# Side-chain swaps in a nanobody against an acyl carrier protein

The target, an acyl carrier protein from Cystobacterineae: MEAQTPVEPQAVSAYLTRLWSQLLQRDVNPSDDFFDVGGSSLAAIRMVMEVQSAYHIEIDVETFFEQSSINRLTDIIVKGVSQSAGAKKQ

The starting nanobody: QVQLVESGGGLVQPGGSLRLSCVASGFTSRRYLMNWFRQAPGKEREFVAGVVAGEGITYYADSVKGRFTVSRDDAKNTVYLQMNSLKPEDTGVYYCKRFDIPTKESLWGQGTQVTVSS

This is the structural model for those sequences.
């Protein structure tokens, strides 16, 4: 848990925007659909796995494929971190 | 009519191996996720491993990485979960779940019991 990205919604959104921009090599907006802006299934899986590692949470891959925006993923991350806070890394 | 049927569960000693199968029928799309989940008694269902059909990209929960392998036989519409170096904490009912990428519809199989006990 060194240098973890802050879990405030705006900070999570900024982290994801940077991650997606690097993966897709273009500017992206938080409401963009990952696949509409050039994302592939490979990139989606790789992105989800990296986010799971960075935040120490479990993300349902299907949930991301259902609603593939930074806004939705931000909500998933914030909820997931909150739900695990009582049991993690004392 | 669409169906998923898991098979291959059973009783095995710690350190043993099992191979689960998930046979899909009645589906027309070739673009889907096939995910394996498991549920131990008194626990929530948890993701184990999965594959993106078409691209063949596999992904694994940390607890099974290096021990479990997902593979496919597209001619038989079957996804396999090879489970090696099994531990008691791997015990549970294993389910396959198919998520259709174009339609975003999901279907669960009925589950197969895996018991790892010394």
């Amino acid at each position: 848990m060194e240098a973890q990205t802050p879990v405030e919604p705006q900070a999570v959104s900024a982290y994801l925007t940077r991650l997606w921009s690097q993966l897709l090599q273009r500017d992206v907006n938080p409401s963009d659909d990952f696949f509409d802006v050039g994302g592939s299934s490979l990139a989606a899986i790789r992105m989800v796995m990296e986010v799971q590692s960075a935040y120490h949470i479990e993300i349902d891959v299907e949930t991301f494929f259902e609603q593939s925006s930074i806004n939705r993923l931000t909500d998933i991350i914030v909820k997931g971190v909150s739900q695990s806070a009582g049991a993690k890394k004392q | 009519q669409v169906q998923l049927v898991e098979s291959g569960g059973g009783l095995v000693q710690p350190g043993g191996s099992l191979r689960l199968s998930c046979v899909a029928s009645g589906f027309t799309s070739r673009r889907y996720l096939m995910n394996w989940f498991r549920q131990a008694p008194g626990k929530e269902r948890e993701f184990v491993a999965g594959v993106v059909a078409g691209e063949g990209i596999t992904y694994y929960a940390d607890s099974v990485k290096g021990r479990f392998t997902v593979s496919r036989d597209d001619a038989k519409n079957t996804v396999y979960l090879q489970m090696n170096s099994l531990k008691p904490e791997d015990t549970g009912v294993y389910y396959c779940k198919r998520f259709d990428i174009p339609t975003k519809e999901s279907l669960w199989g009925q589950g197969t019991q895996v018991t790892v006990s010394s």

The site is largely helical. The target offers hydrophobic Leu42, Ile45, Val61 and Phe65 alongside acidic Glu62 and Glu66, and all three of the nanobody's binding loops (CDR1, CDR2 and CDR3) make contact. Numbering runs sequentially along each chain, not by an antibody scheme.

Every structure and binding effect here is computed, not measured. Each mutant is built from, and compared with, the best design so far, called the reference.

## Asn35 to Tyr

Problem: I'm tempted to drop Asn35 to Tyr. Would that mean missing a better predicted binder?

Solution: No, drop it; predicted binding declines. Asn35 in CDR1 hydrogen-bonds to the target's Glu62, whereas the mutant has no reliable pose. The ring may be too bulky here.

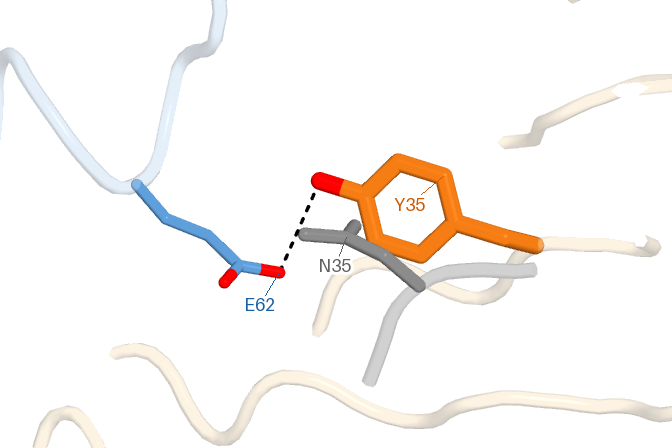
Asn35 to Tyr beside Glu62, with the old side chain gray, the new one orange and target residues blue. Dashes in these pictures mark polar contacts in a single prediction; the text counts only contacts that most of the models share.

## Arg31 to Ile, Val52 to Ile

Problem: Can these swaps be regarded as beneficial for engaging the target?

Solution: No, they are predicted to be detrimental. Arg31 in CDR1 has no steady contact, while Val52 in CDR2 rests on the target's Ile45. The mutant's placement is uncertain, and either swap could be responsible.

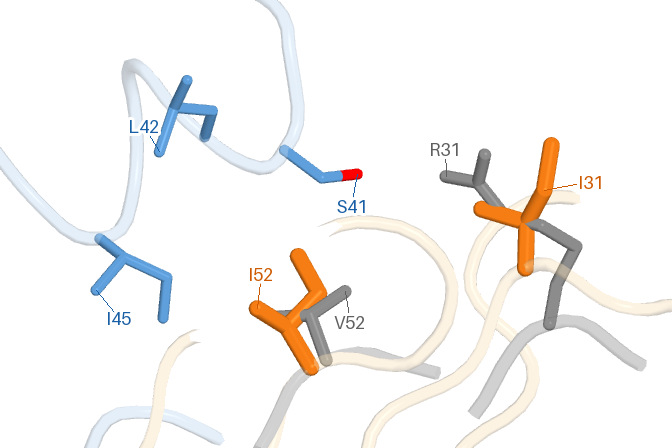
Val52 to Ile and Arg31 to Ile, with target Ser41, Leu42 and Ile45.

## Leu33 to Trp, Glu55 to Tyr

Problem: How does this mutant compare with the reference in predicted affinity?

Solution: It falls far short. Leu33 in CDR1 lies against the target's Val61, Glu62 and Phe65; Glu55 in CDR2 only grazes its Ser41. No dependable pose emerges, perhaps because tryptophan fits poorly in leucine's space.

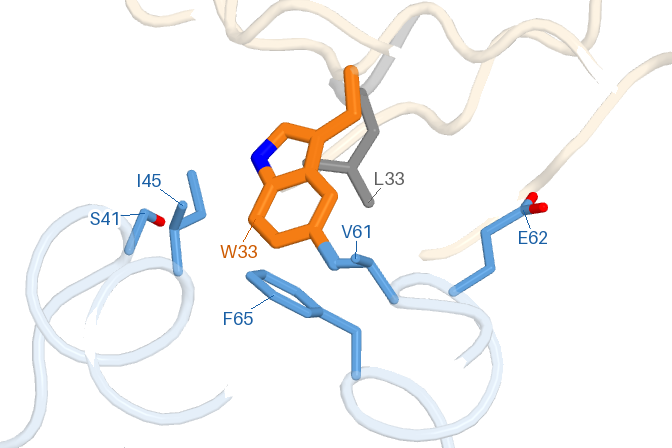
Leu33 to Trp, with target Val61, Glu62 and Phe65.

## Arg31 to Leu, Glu55 to Gln

Problem: Thinking about this pair for the binder. Worth it?

Solution: Probably not; binding is predicted to fall. Both swaps remove a charge, and the pose becomes uncertain. Neither original residue has much contact with the target, so contacts do not explain the loss.

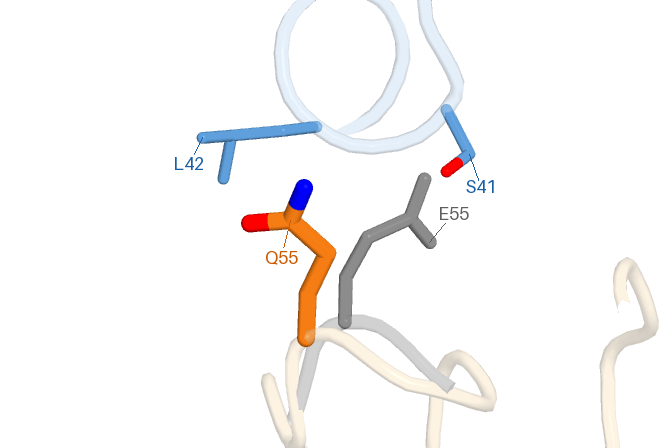
Glu55 to Gln, with target Ser41 and Leu42.

## Ile57 to Val, Tyr59 to Gly

Problem: Would skipping this mutant mean missing a better binder?

Solution: No; modelled binding declines. In CDR2, Ile57 covers the target's Leu42 and Ile45, and Tyr59 its Ile45 and Val61. Shrinking both probably uncovers this hydrophobic patch, and the model finds no convincing placement.

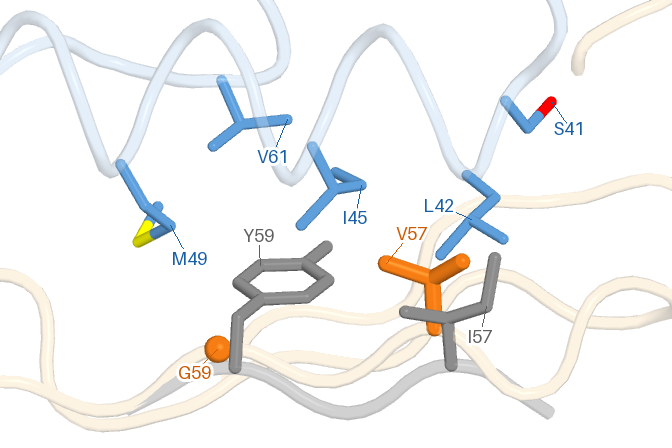
Ile57 to Val and Tyr59 to Gly, laid onto the earlier pose, with target Leu42, Ile45 and Val61.

## Asn35 to Gln, Tyr59 to Trp

Problem: Do these swaps benefit engagement of the target?

Solution: Yes, they are predicted to help, and this mutant becomes the reference. Gln35 keeps the hydrogen bond to the target's Glu62, and Ser106 in CDR3 adds another. Trp59 retains the target's Ile45 and Val61 and also reaches Met49. A longer amide and a broader ring may both suit the site, but their contributions cannot be separated.

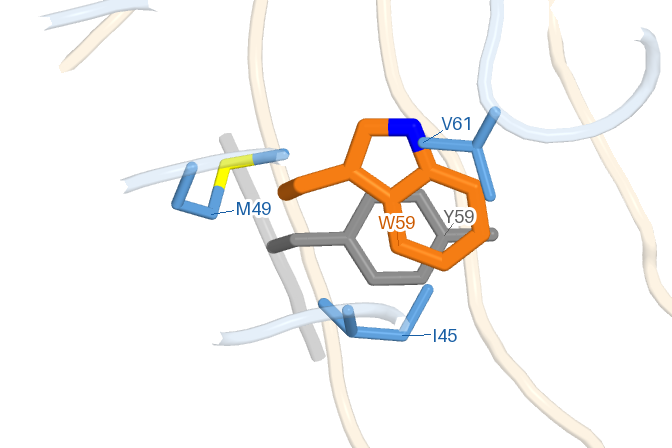
Tyr59 to Trp, with target Ile45, Met49 and Val61.

## Glu55 to Gln, Phe99 to His

Problem: How does this mutant's predicted affinity compare with the reference's?

Solution: It falls well below. Phe99 in CDR3 nestles against the target's Glu62, Phe65 and Glu66, while Glu55 brushes its Ser41 and Leu42. The mutant has no trustworthy pose; the smaller, more polar histidine is the likelier cause.

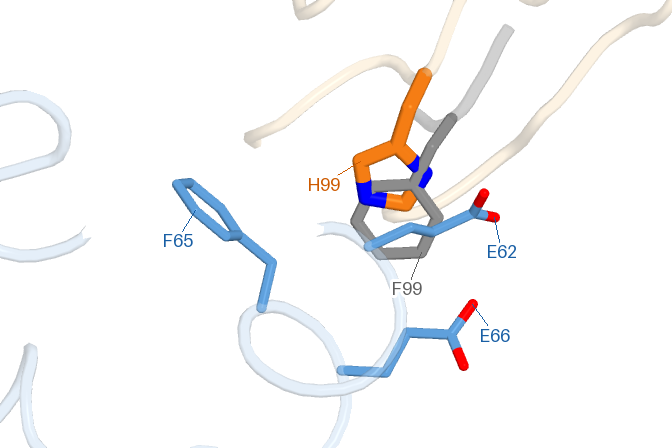
Phe99 to His, with target Glu62, Phe65 and Glu66.

## Leu33 to Ile, Glu55 to Met

Problem: Is this pair worth making?

Solution: Probably not; predicted binding falls sharply, and the pose is unresolved. Isoleucine branches closer to the backbone than leucine, which may spoil the fit against the target's Val61, Glu62 and Phe65. Met55 could also contribute.

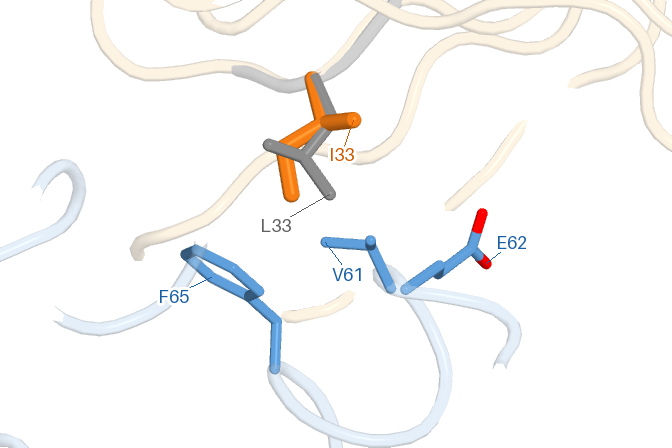
Leu33 to Ile, laid onto the earlier pose, with target Val61, Glu62 and Phe65.

## Phe99 to Gly, Ile101 to Thr

Problem: I'm tempted to drop this pair. Would we miss a better binder?

Solution: No, drop it; computed binding declines steeply. Both original CDR3 residues press on the target's Phe65. Removing one side chain and making the other polar probably strips away that hydrophobic cover, and no firm pose remains.

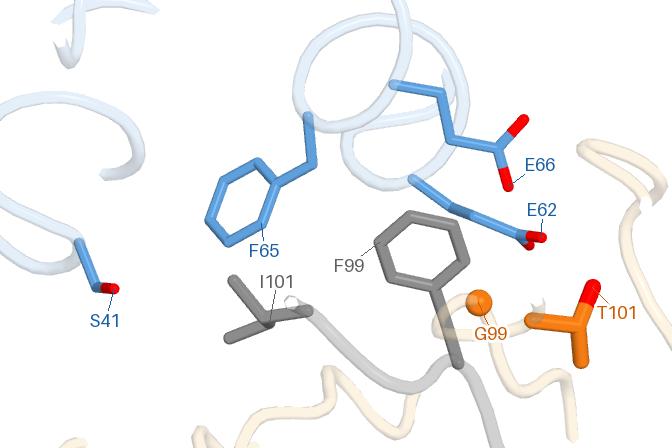
Phe99 to Gly and Ile101 to Thr, with target Glu62, Phe65 and Glu66.

## Phe99 to Val

Problem: Can Phe99 to Val be regarded as beneficial?

Solution: No, it is predicted to be highly detrimental. This swap alone leaves the pose uncertain. Valine is hydrophobic, but presumably too short to span the target's Glu62, Phe65 and Glu66 as the ring does.

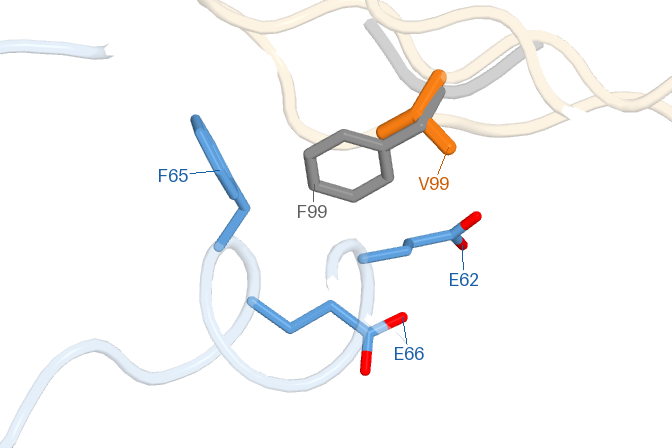
Phe99 to Val, laid onto the earlier pose, with target Glu62, Phe65 and Glu66.

## Ile101 to Ser, Lys104 to Trp

Problem: Where does this mutant stand in predicted affinity?

Solution: Far behind the reference, with no reliable placement. Lys104 in CDR3 lies along the target's Glu66 and hydrogen-bonds to its backbone. Tryptophan removes a positive charge beside that acid, while serine offers the target's Phe65 little hydrophobic surface. Either may matter.

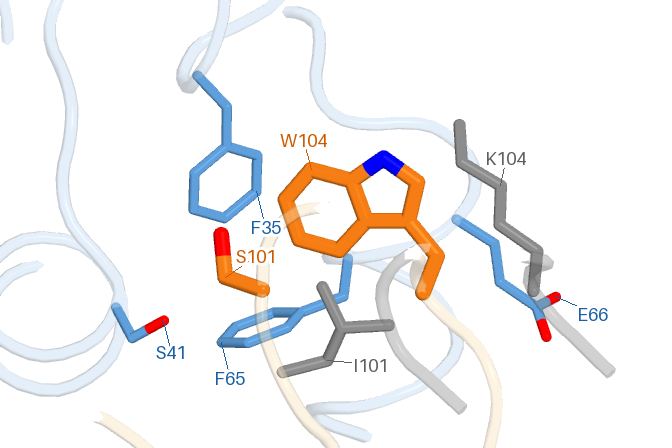
Lys104 to Trp and Ile101 to Ser, with target Phe65 and Glu66.

## Leu33 to Phe, Phe99 to Arg

Problem: Thinking about these two together. Worth it?

Solution: Probably not; a large loss is predicted, and the pose is in doubt. Arginine might seem suited to the target's glutamates, but both swaps replace residues that touch its Phe65. Charge apparently cannot make up for the altered packing.

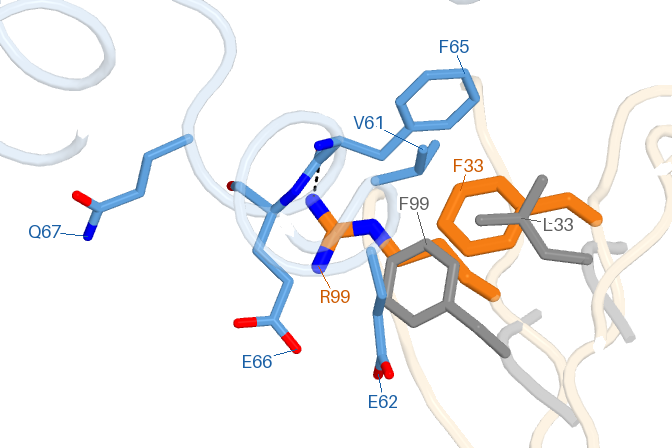
Phe99 to Arg and Leu33 to Phe, with target Val61, Glu62, Phe65 and Glu66.

## Leu33 to Tyr

Problem: Would dropping Leu33 to Tyr cost us a better binder?

Solution: No; predicted binding is far weaker, with no settled pose. This swap isolates position 33. Alongside the tryptophan, isoleucine and phenylalanine mutants, it suggests that the space by the target's Val61, Glu62 and Phe65 favors leucine's particular shape.

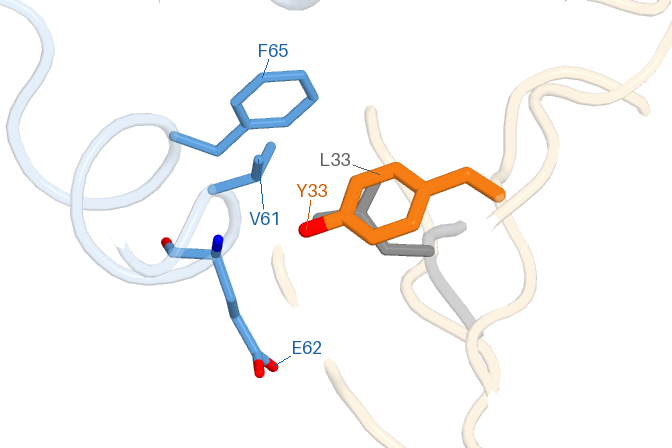
Leu33 to Tyr, with target Val61, Glu62 and Phe65.

## Arg31 to Glu, Ile57 to Tyr

Problem: Are these swaps beneficial for engagement?

Solution: Yes, a benefit is predicted, and both enter the reference. Tyr57 keeps the target's Leu42 and Ile45 and trades its Ser41 for Arg46, whose long side chain can suit an aromatic ring. Glu55 now settles on the target's Leu42, while Leu33 loses touch with its Glu62. Glu31 has no steady contact, so Tyr57 is the likelier contributor, though it is not tested alone.

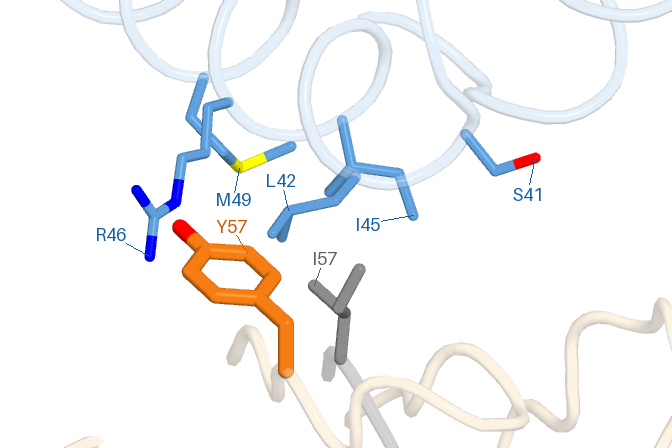
Ile57 to Tyr, with target Ser41, Leu42, Ile45 and Arg46.

## Tyr57 to Ile, Trp59 to Tyr

Problem: How does this mutant compare in modelled affinity?

Solution: It falls far short of the reference. Restoring both starting residues, with Glu31 and Gln35 still present, leaves no dependable pose. At least one of the larger side chains seems important, perhaps for reaching the target's Arg46 or Met49.

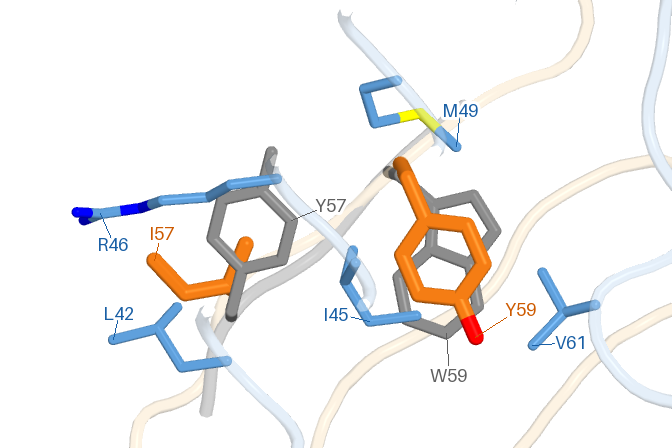
Tyr57 to Ile and Trp59 to Tyr, with target Leu42, Ile45, Arg46, Met49 and Val61.

## Glu55 to Met, Ile101 to Lys

Problem: Is this combination worth a try?

Solution: Probably not; binding is predicted to fall a long way. Met55 preserves the contact with the target's Leu42, but Lys101 leaves its Phe65 and merely skims its Ser41. That lost hydrophobic contact is the likelier explanation.

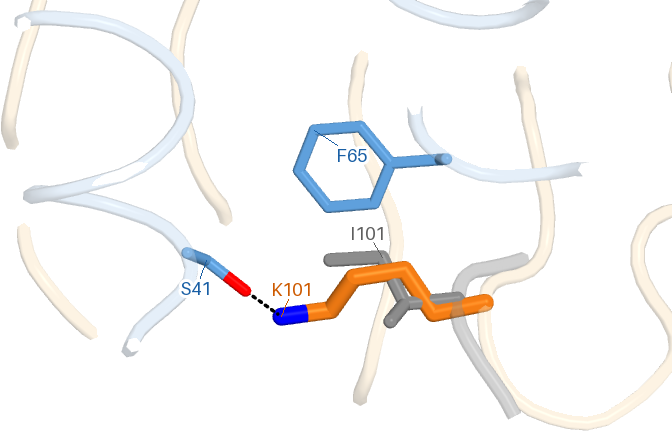
Ile101 to Lys, with target Ser41 and Phe65.

## Val52 to Leu

Problem: I'm tempted to drop Val52 to Leu. Would that mean missing a better binder?

Solution: Yes, keep it; it is predicted to bind better and becomes the reference. Valine touches only the target's Ile45, whereas leucine also reaches Ser41 and Leu42. Its longer reach probably fills the space better than valine or isoleucine, though isoleucine appears only in an earlier double mutant.

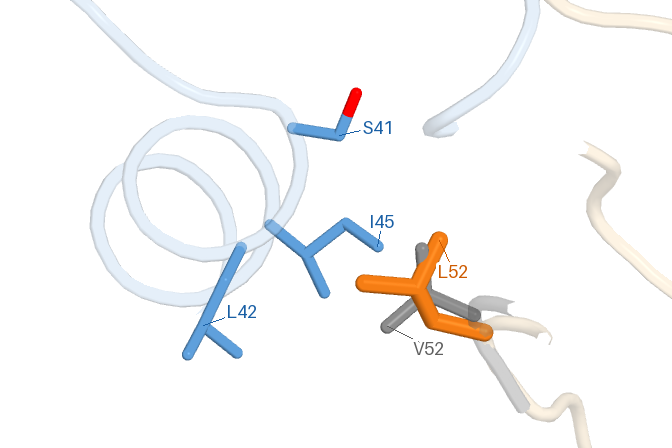
Val52 to Leu, with target Ser41, Leu42 and Ile45.

## Phe99 to Leu

Problem: Can Phe99 to Leu be regarded as beneficial?

Solution: No, it is predicted to be detrimental. Leucine holds on to the target's Glu62 and Phe65 but loses Glu66. It seems to replace only part of the ring's surface, so Phe99 stays.

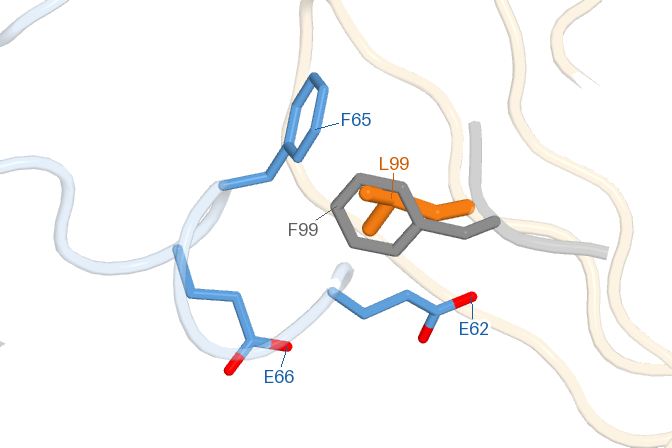
Phe99 to Leu, with target Glu62, Phe65 and Glu66.

## What this target wants from a binder

The best design carries Arg31 to Glu, Asn35 to Gln, Val52 to Leu, Ile57 to Tyr and Tyr59 to Trp. It is predicted to bind far better than the start, with moderate confidence in the modelled interface.

Its sequence: QVQLVESGGGLVQPGGSLRLSCVASGFTSREYLMQWFRQAPGKEREFVAGVLAGEGYTWYADSVKGRFTVSRDDAKNTVYLQMNSLKPEDTGVYYCKRFDIPTKESLWGQGTQVTVSS

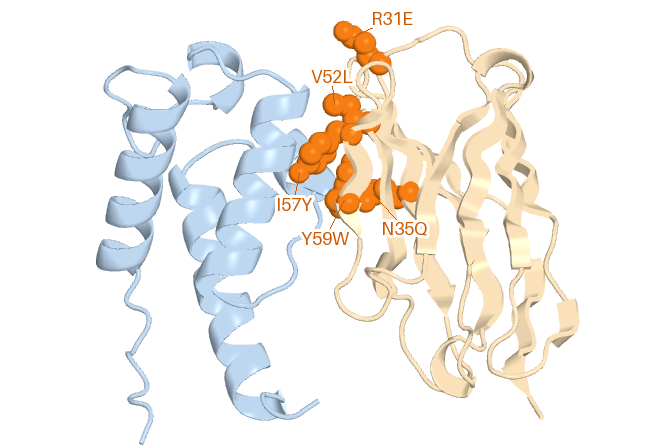
The final complex, with the target pale blue, the binder pale orange and side chains changed from the start as orange spheres.

The predictions favor broad hydrophobic coverage of the target's Leu42 and Ile45 by CDR2: leucine at 52, with large aromatics at 57 and 59 extending to the target's Arg46 and Met49. Around the target's Phe65, they favor keeping the binder's Leu33, Phe99 and Ile101.

The target's Glu62 takes polar partners: hydrogen bonds from Gln35 and Ser106, and a salt bridge from Lys97 in CDR3, although the last two positions are never varied. The binder's Lys104 lies against the target's Glu66.

The predictions disfavor a ring at 33, tyrosine at 35 and smaller side chains at 99. Less directly, through paired swaps, they also argue against polar or charged residues at 99 and 101, and against shrinking 57 and 59.